The starting design is a nanobody that sits against the helices of Fumarase D from Salmonella typhi, mainly through its CDR2 loop. All structures and binding changes here come from a computer model judging predicted interfaces, not from measurements.

Target: MTKPTKDDELYREMCRVVGKVVLEMRDLGQEPKYIVIAGVLRTALANQRIQRSALEKQAMETVINALARS

Starting nanobody: QVQLQESGGGLVQPGGSLRLSCAASGFTFDTYAMGWVRQAPGEGREWVSAIGLDFGLTYYADSVKGRFTIARDNVKNTLYLLMDSLKSDDTAVYYCARKSGRNGPTLKRADYWGQGTQVTVSS

In silico complex, binder last:
């Protein structure tokens, strides 16, 4: 069986992050515009009370950079 | 079994402050979005505020923005609503609500409510 590469793992985590944040925004009645998604993720990263894996943190940071620069 | 127990309501003058608490038990608290719903006499129920589970995104009704703050403590399994600058229009029974799980929640859907706590704002 072939193990995923680190790049594959990061991409999958980025997709998971985007899916979760978009669904959380939909639940709370907010439209998932790129700049708003980036803001939500920045605020969540600043919250020291939320435990996250290093991979999830990296994925969140990567998504923020990709979306905020569009 | 799911239990939600609100406290912290009372009689307060306009401009005053209250902190509502909701003690949750019987479910895994940190896997559900939570919120506060209020009902004034002769009115329907209105979502006042809600907080998400993964990123802590918050919702506030326009009538309470800037005055109310929702917070959750996943260690104590407790939801809070800090109410500042209270107005007579805020008079209502306030219910703690667990939003439906991950399968299709909306702002108007919750699957459990507490018994409510009365907030009365009167001079």
């Amino acid at each position: 069986m072939t193990k995923p590469t680190k790049d594959d793992e990061l991409y999958r985590e980025m997709c998971r992050v985007v899916g979760k944040v978009v669904l959380e925004m939909r639940d709370l009645g907010q439209e998932p515009k790129y700049i708003v998604i980036a803001g939500v993720l920045r605020t969540a990263l600043a919250n020291q009370r939320i435990q996250r894996s290093a991979l999830e943190k990296q994925a969140m940071e990567t998504v923020i950079n990709a979306l905020a620069r569009s | 079994q799911v239990q939600l127990q609100e406290s912290g309501g009372g009689l307060v003058q306009p401009g005053g402050s209250l902190r509502l608490s909701c003690a949750a038990s019987g479910f895994t608290f940190d896997t559900y979005a939570m919120g506060w719903v209020r009902q004034a006499p002769g009115e329907g129920r209105e979502w006042v505020s809600a907080i998400g589970l993964d990123f802590g995104l918050t919702y506030y009704a326009d009538s309470v923005k800037g005055r109310f703050t929702i917070a959750r403590d996943n260690v104590k399994n407790t939801l809070y609503l800090l109410m500042d600058s209270l107005k007579s229009d805020d008079t209502a029974v306030y219910y703690c609500a667990r939003k439906s799980g991950r399968n299709g929640p909306t702002l108007k859907r919750a699957d459990y409510w507490g018994q409510g706590t009365q907030v009365t704002v009167s001079s």

With each chain numbered sequentially, binder F55 nestles among target K20, V21, E24, L41, A44, R52 and M60. Binder L57 covers a neighboring patch around target M25, L28 and V40. The CDR2 backbone hydrogen-bonds to target E24, while K99 in CDR3 forms a salt bridge with target D27.

## Design 1

Problem: What is G52S+L57V+G104R predicted to do to binding?

Solution: Improve it, making this the current lead. Binder S52 adds a hydrogen bond to target E24, which glycine only grazed. The smaller V57 keeps the hydrophobic patch but lets go of target Q30, and R104 finds no steady partner. A hydroxyl beside a carboxylate plausibly helps, though no substitution is tested alone.

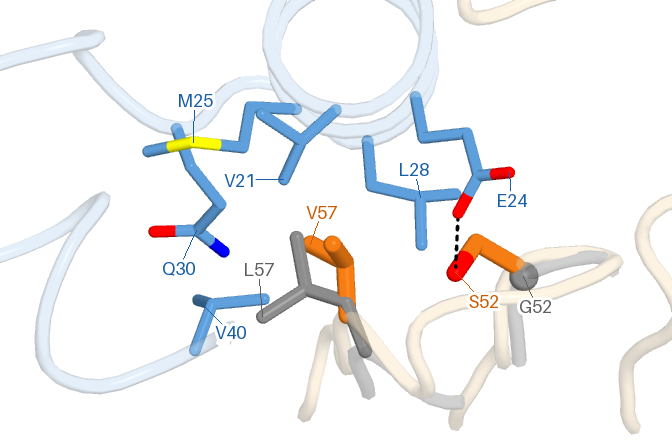
L57V+G52S near target E24, M25, L28 and V40, with old side chains gray, new ones orange and target residues blue. Here and below, any dashes link polar atoms that lie close in one sampled model; a bond that most other predictions lack is treated as absent in the text.

## Design 2

Problem: How should D30S+D54A+F55Y rank against the current lead?

Solution: About level in predicted binding, so the lead stays. Binder Y55 gains a hydrogen bond to target E56, while A54 gives up salt bridges to target K20 and R52. These may cancel. Binder position 30 has no steady contact either way.

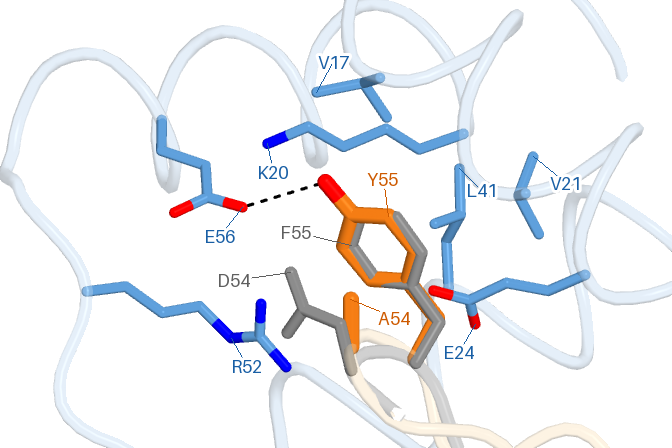
F55Y+D54A near target K20, E24, R52 and E56.

## Design 3

Problem: Is P105L+T106S a stronger or weaker binder than the current lead?

Solution: Far weaker, the model predicts. Binder position 105 loses its faint touch on target R26 and D27, and S106 only brushes the latter. Binder R104 ends up near positively charged target K20, and binder D54 loses its salt bridge to target R52. The loop may have rearranged unfavorably.

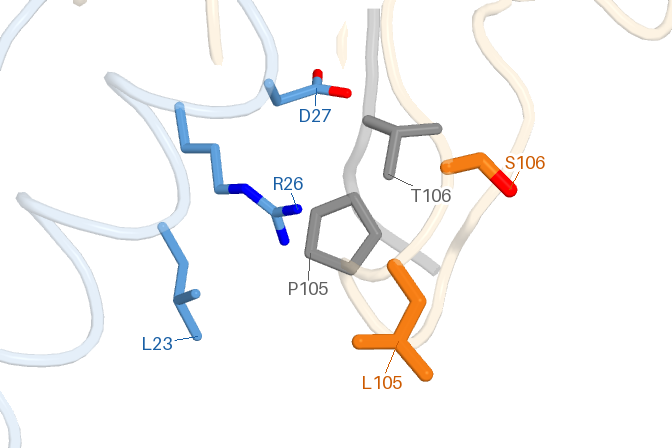
P105L+T106S near target L23, R26 and D27.

## Design 4

Problem: How does L53K+V57L affect binding?

Solution: It is predicted to impair it. Binder K53 rests on target E24 as leucine did, while L57 trades that residue for target Q30. Binder D54 and F55 also lose contacts, suggesting that CDR2 seats less well.

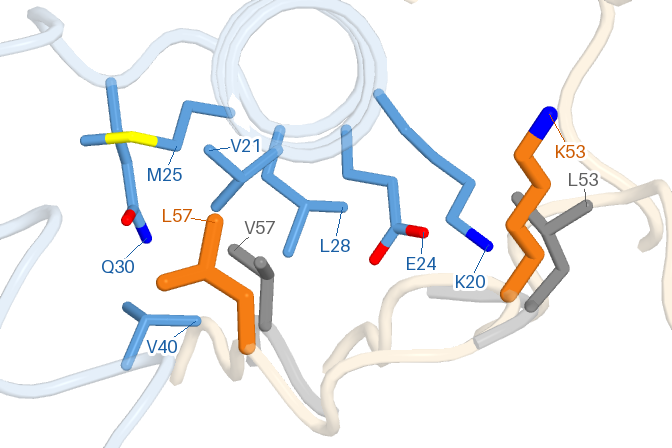
V57L+L53K near target E24, M25, L28 and Q30.

## Design 5

Problem: Where does S52N+D54E+P105E rank beside the current lead?

Solution: Far below it in computed binding. Binder N52 bonds to the backbone of target E24 in place of serine's hydrogen bond, and binder F55 loses its backbone bond to that glutamate. E54 swaps salt bridges with target K20 and R52 for one with R16, while binder position 105 stays marginal. A disturbed grip on target E24 is one plausible cause.

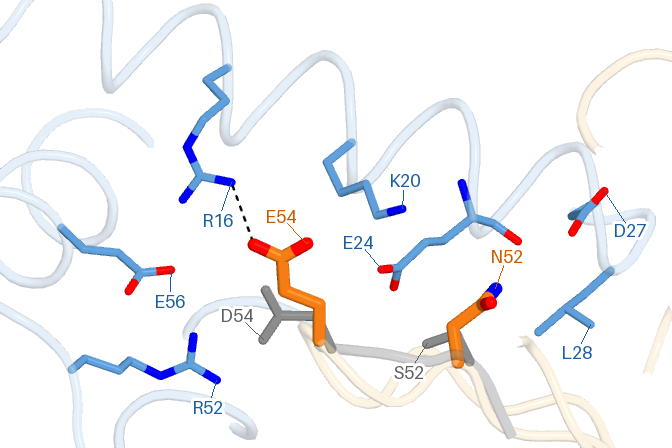
D54E+S52N near target R16, K20, E24 and R52.

## Design 6

Problem: Should L53P+F55Y bind more or less strongly than the current lead?

Solution: More strongly, by prediction, and it takes the lead. Binder Y55 keeps most of phenylalanine's pocket contacts and adds a hydrogen bond to target E56. P53 still leans on target E24 and may stiffen the loop. Tyrosine brought no net gain in design 2, so its companions seem to matter.

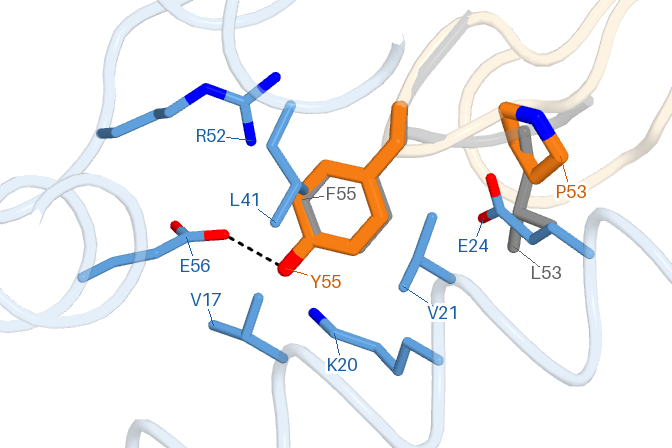
F55Y+L53P near target V21, E24, L41 and E56.

## Design 7

Problem: What does G101Y+R102G do to binding?

Solution: Essentially nothing in the model, and the lead is unchanged. Neither binder position held the target steadily before. Now Y101 remains unengaged and G102 merely skims target D27.

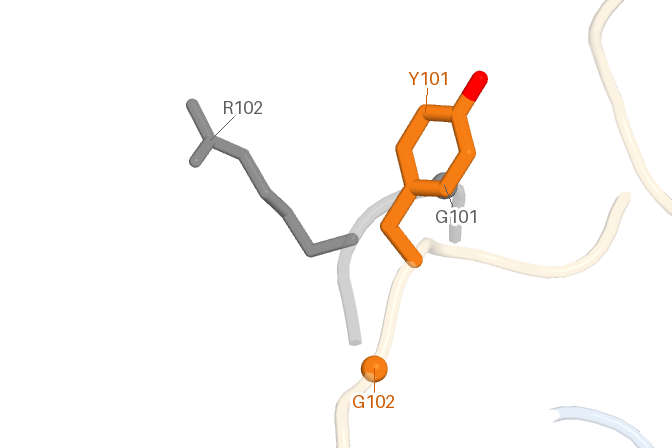
R102G+G101Y, with the old binder laid onto the new pose and no target residue close enough to draw.

## Design 8

Problem: How should V57I+K99V rank against the current lead?

Solution: Below it in predicted binding. Binder I57 touches the same residues as valine, and V99 lies against target D27 as lysine did. Elsewhere, hydrogen bonds to target Q30 and R52 and a salt bridge to target R49 disappear. Together with design 4, this hints that extra bulk at binder position 57 displaces its neighbors.

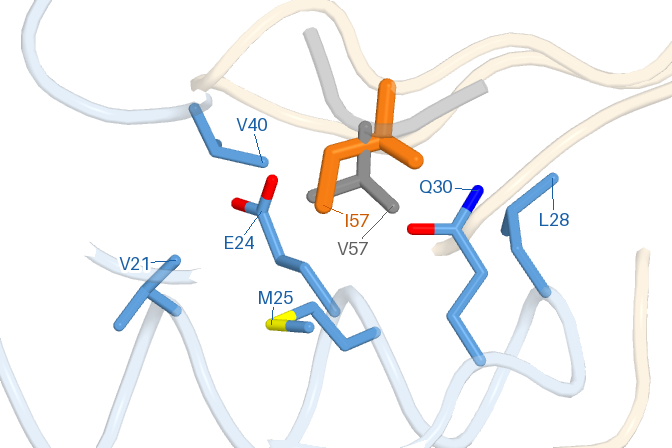
V57I near target E24, M25, L28 and V40.

## Design 9

Problem: Is D54E+R104Y stronger or weaker than the current lead?

Solution: Neither, with modelled binding about on par, so the lead stays. The longer E54 keeps the salt bridge to target K20 and adds one to R16, but also nears the target's acidic E56, perhaps offsetting the gain. Y104 loses arginine's slight touch on target D27.

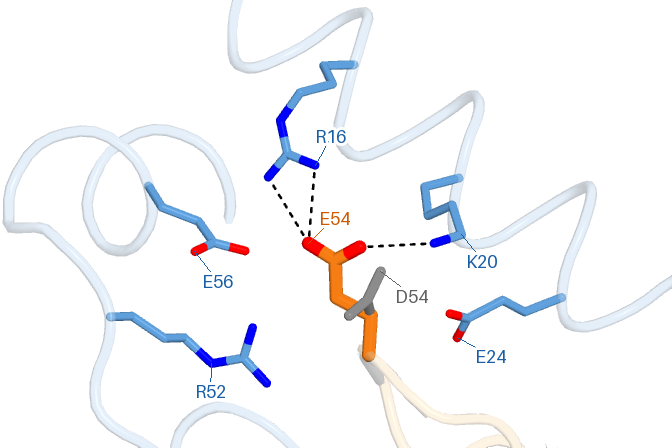
D54E near target R16, K20, E24 and E56.

## Design 10

Problem: How does S52T+P53K+Y55I change binding?

Solution: No real effect is predicted, and the lead holds. Binder T52 preserves the hydrogen bond to target E24 and also reaches L28, whereas binder K53 hardly meets the glutamate that proline rested on. I55 loses much of the pocket and the bond to target E56. The contacts do not clearly explain why this costs so little.

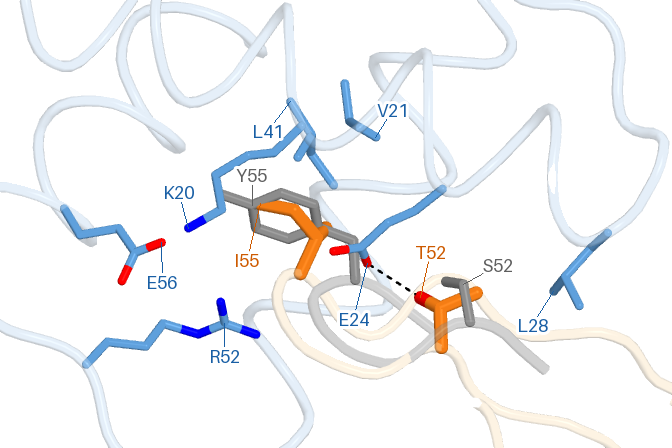
Y55I+S52T near target E24, L28, L41 and E56.

## Design 11

Problem: Where does N103G+P105L stand against the current lead?

Solution: Slightly above it in predicted binding, enough to become the lead. Binder G103 makes a backbone hydrogen bond to target D27, where asparagine had no steady contact. L105 leaves target R26 to lie against L28 and bond to the backbone of D27. Binder R102 now forms a salt bridge with that aspartate too. P105L was part of a large loss in design 3, so glycine's flexibility may help accommodate it here.

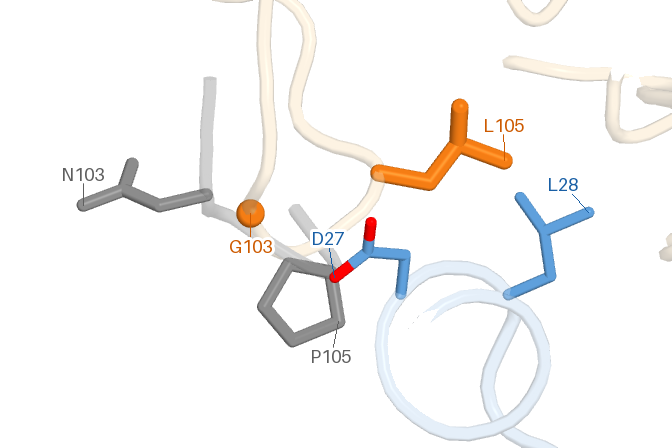
P105L+N103G near target D27 and L28, with the old binder laid onto the new pose.

## Design 12

Problem: Is A50W+R104Q a stronger or weaker binder than the current lead?

Solution: Weaker, as computed. Binder W50 presses on target L28, which alanine scarcely reached, and Q104 replaces a like-charge approach to target R26 with a backbone bond to D27. However, binder K99 and R102 both lose their salt bridges to target D27, which may outweigh those local gains.

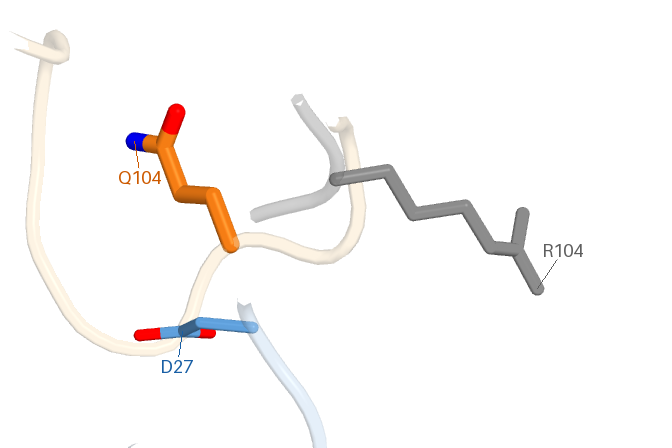
R104Q near target D27, with the old binder laid onto the new pose.

## Design 13

Problem: What does K99V+R102G do to binding?

Solution: Little or nothing, by prediction, so the lead remains. Both salt bridges to target D27 vanish, along with packing against target L23, while binder D54 gains a bridge to target R52. The CDR3 bridges look dispensable, so their loss alone probably does not explain design 12.

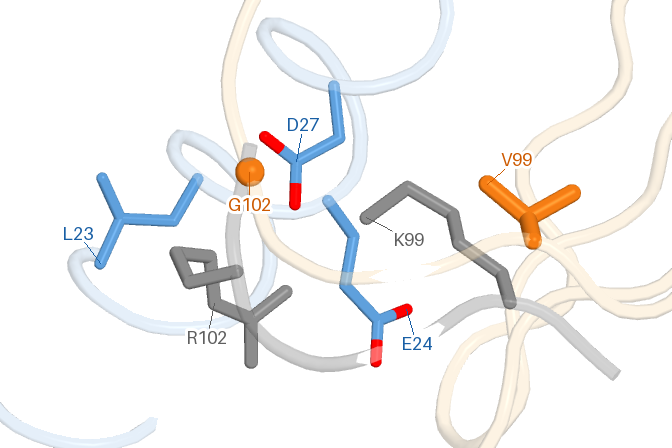
R102G+K99V near target L23, E24 and D27.

## Design 14

Problem: How should R102G+G103A rank against the current lead?

Solution: Below it in expected binding. Binder G102 again gives up arginine's hold on target L23 and D27, and A103 loses glycine's backbone bond to target D27. Since design 13 tolerated R102G, suspicion falls on alanine, which permits fewer backbone shapes than glycine.

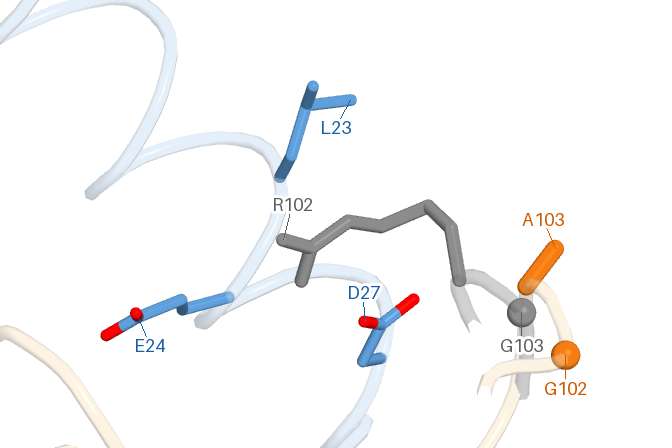
R102G+G103A near target L23, E24 and D27.

## Design 15

Problem: Does D54H+R102V+L105Y bind more or less strongly than the current lead?

Solution: Less strongly, in the model. Binder H54 adds contacts with target K20 and E24, but binder V102 loses all of arginine's, and Y105 leaves target L28 for the acidic E24 and D27. Binder D73 also releases target R49. Losing leucine's hydrophobic contact may contribute, though the three substitutions cannot be separated.

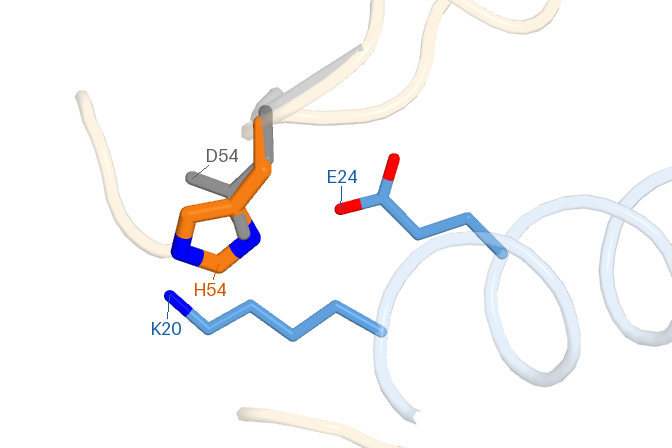
D54H near target K20 and E24.

## Design 16

Problem: How does D54G+R102H affect binding?

Solution: Predicted binding barely moves, and the lead stays. Binder G54 keeps the backbone bonds to target E24 and R52 while removing a negative charge beside that glutamate. This relief may balance the salt bridge to target D27 that H102 gives up.

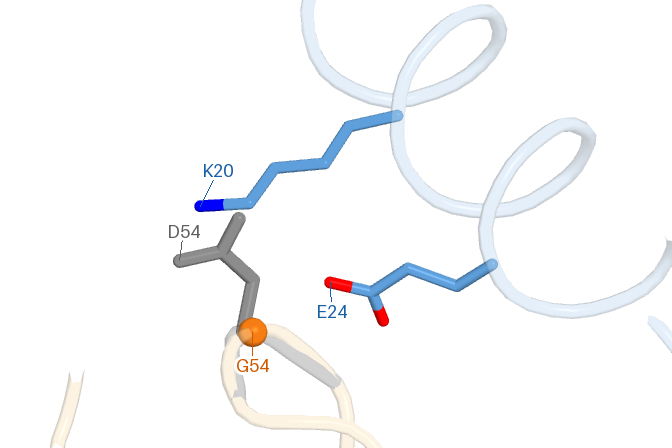
D54G near target K20 and E24.

## The final design

The best overall is design 11, which carries G52S+L53P+F55Y+L57V+N103G+G104R+P105L. It is predicted to bind far better than the start, with a confidently modelled interface.

Final nanobody: QVQLQESGGGLVQPGGSLRLSCAASGFTFDTYAMGWVRQAPGEGREWVSAISPDYGVTYYADSVKGRFTIARDNVKNTLYLLMDSLKSDDTAVYYCARKSGRGRLTLKRADYWGQGTQVTVSS

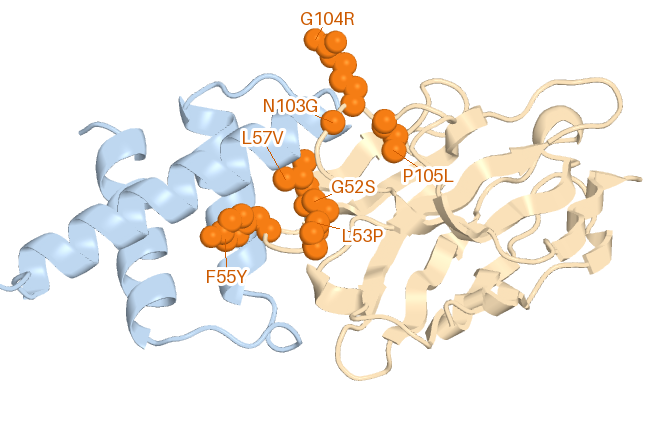
The final complex, with the target pale blue, the binder pale orange and side chains that differ from the start as orange spheres.

## What this target wants

The predictions favor a CDR2 built around target E24, with backbone hydrogen bonds from binder positions 54 and 55 and a small hydroxyl side chain at 52. The side chain at 54 is fairly negotiable. Tyrosine at 55, paired with proline at 53, fills the pocket around target V21, L41 and M60 and reaches target E56, although one combination with isoleucine holds level. Compact valine at binder position 57 suits the patch of target M25, L28 and V40.

In CDR3, the predictions slightly favor glycine at 103 with leucine at 105, offering backbone bonds to target D27 and a hydrophobic partner for target L28. Salt bridges from binder positions 99 and 102 appear optional.

They argue against asparagine at binder position 52, larger side chains at 57 or 103, and probably tryptophan at 50, and replacing proline at 105 is risky outside the pairing with G103. Each warning is an inference from substitutions made in combination.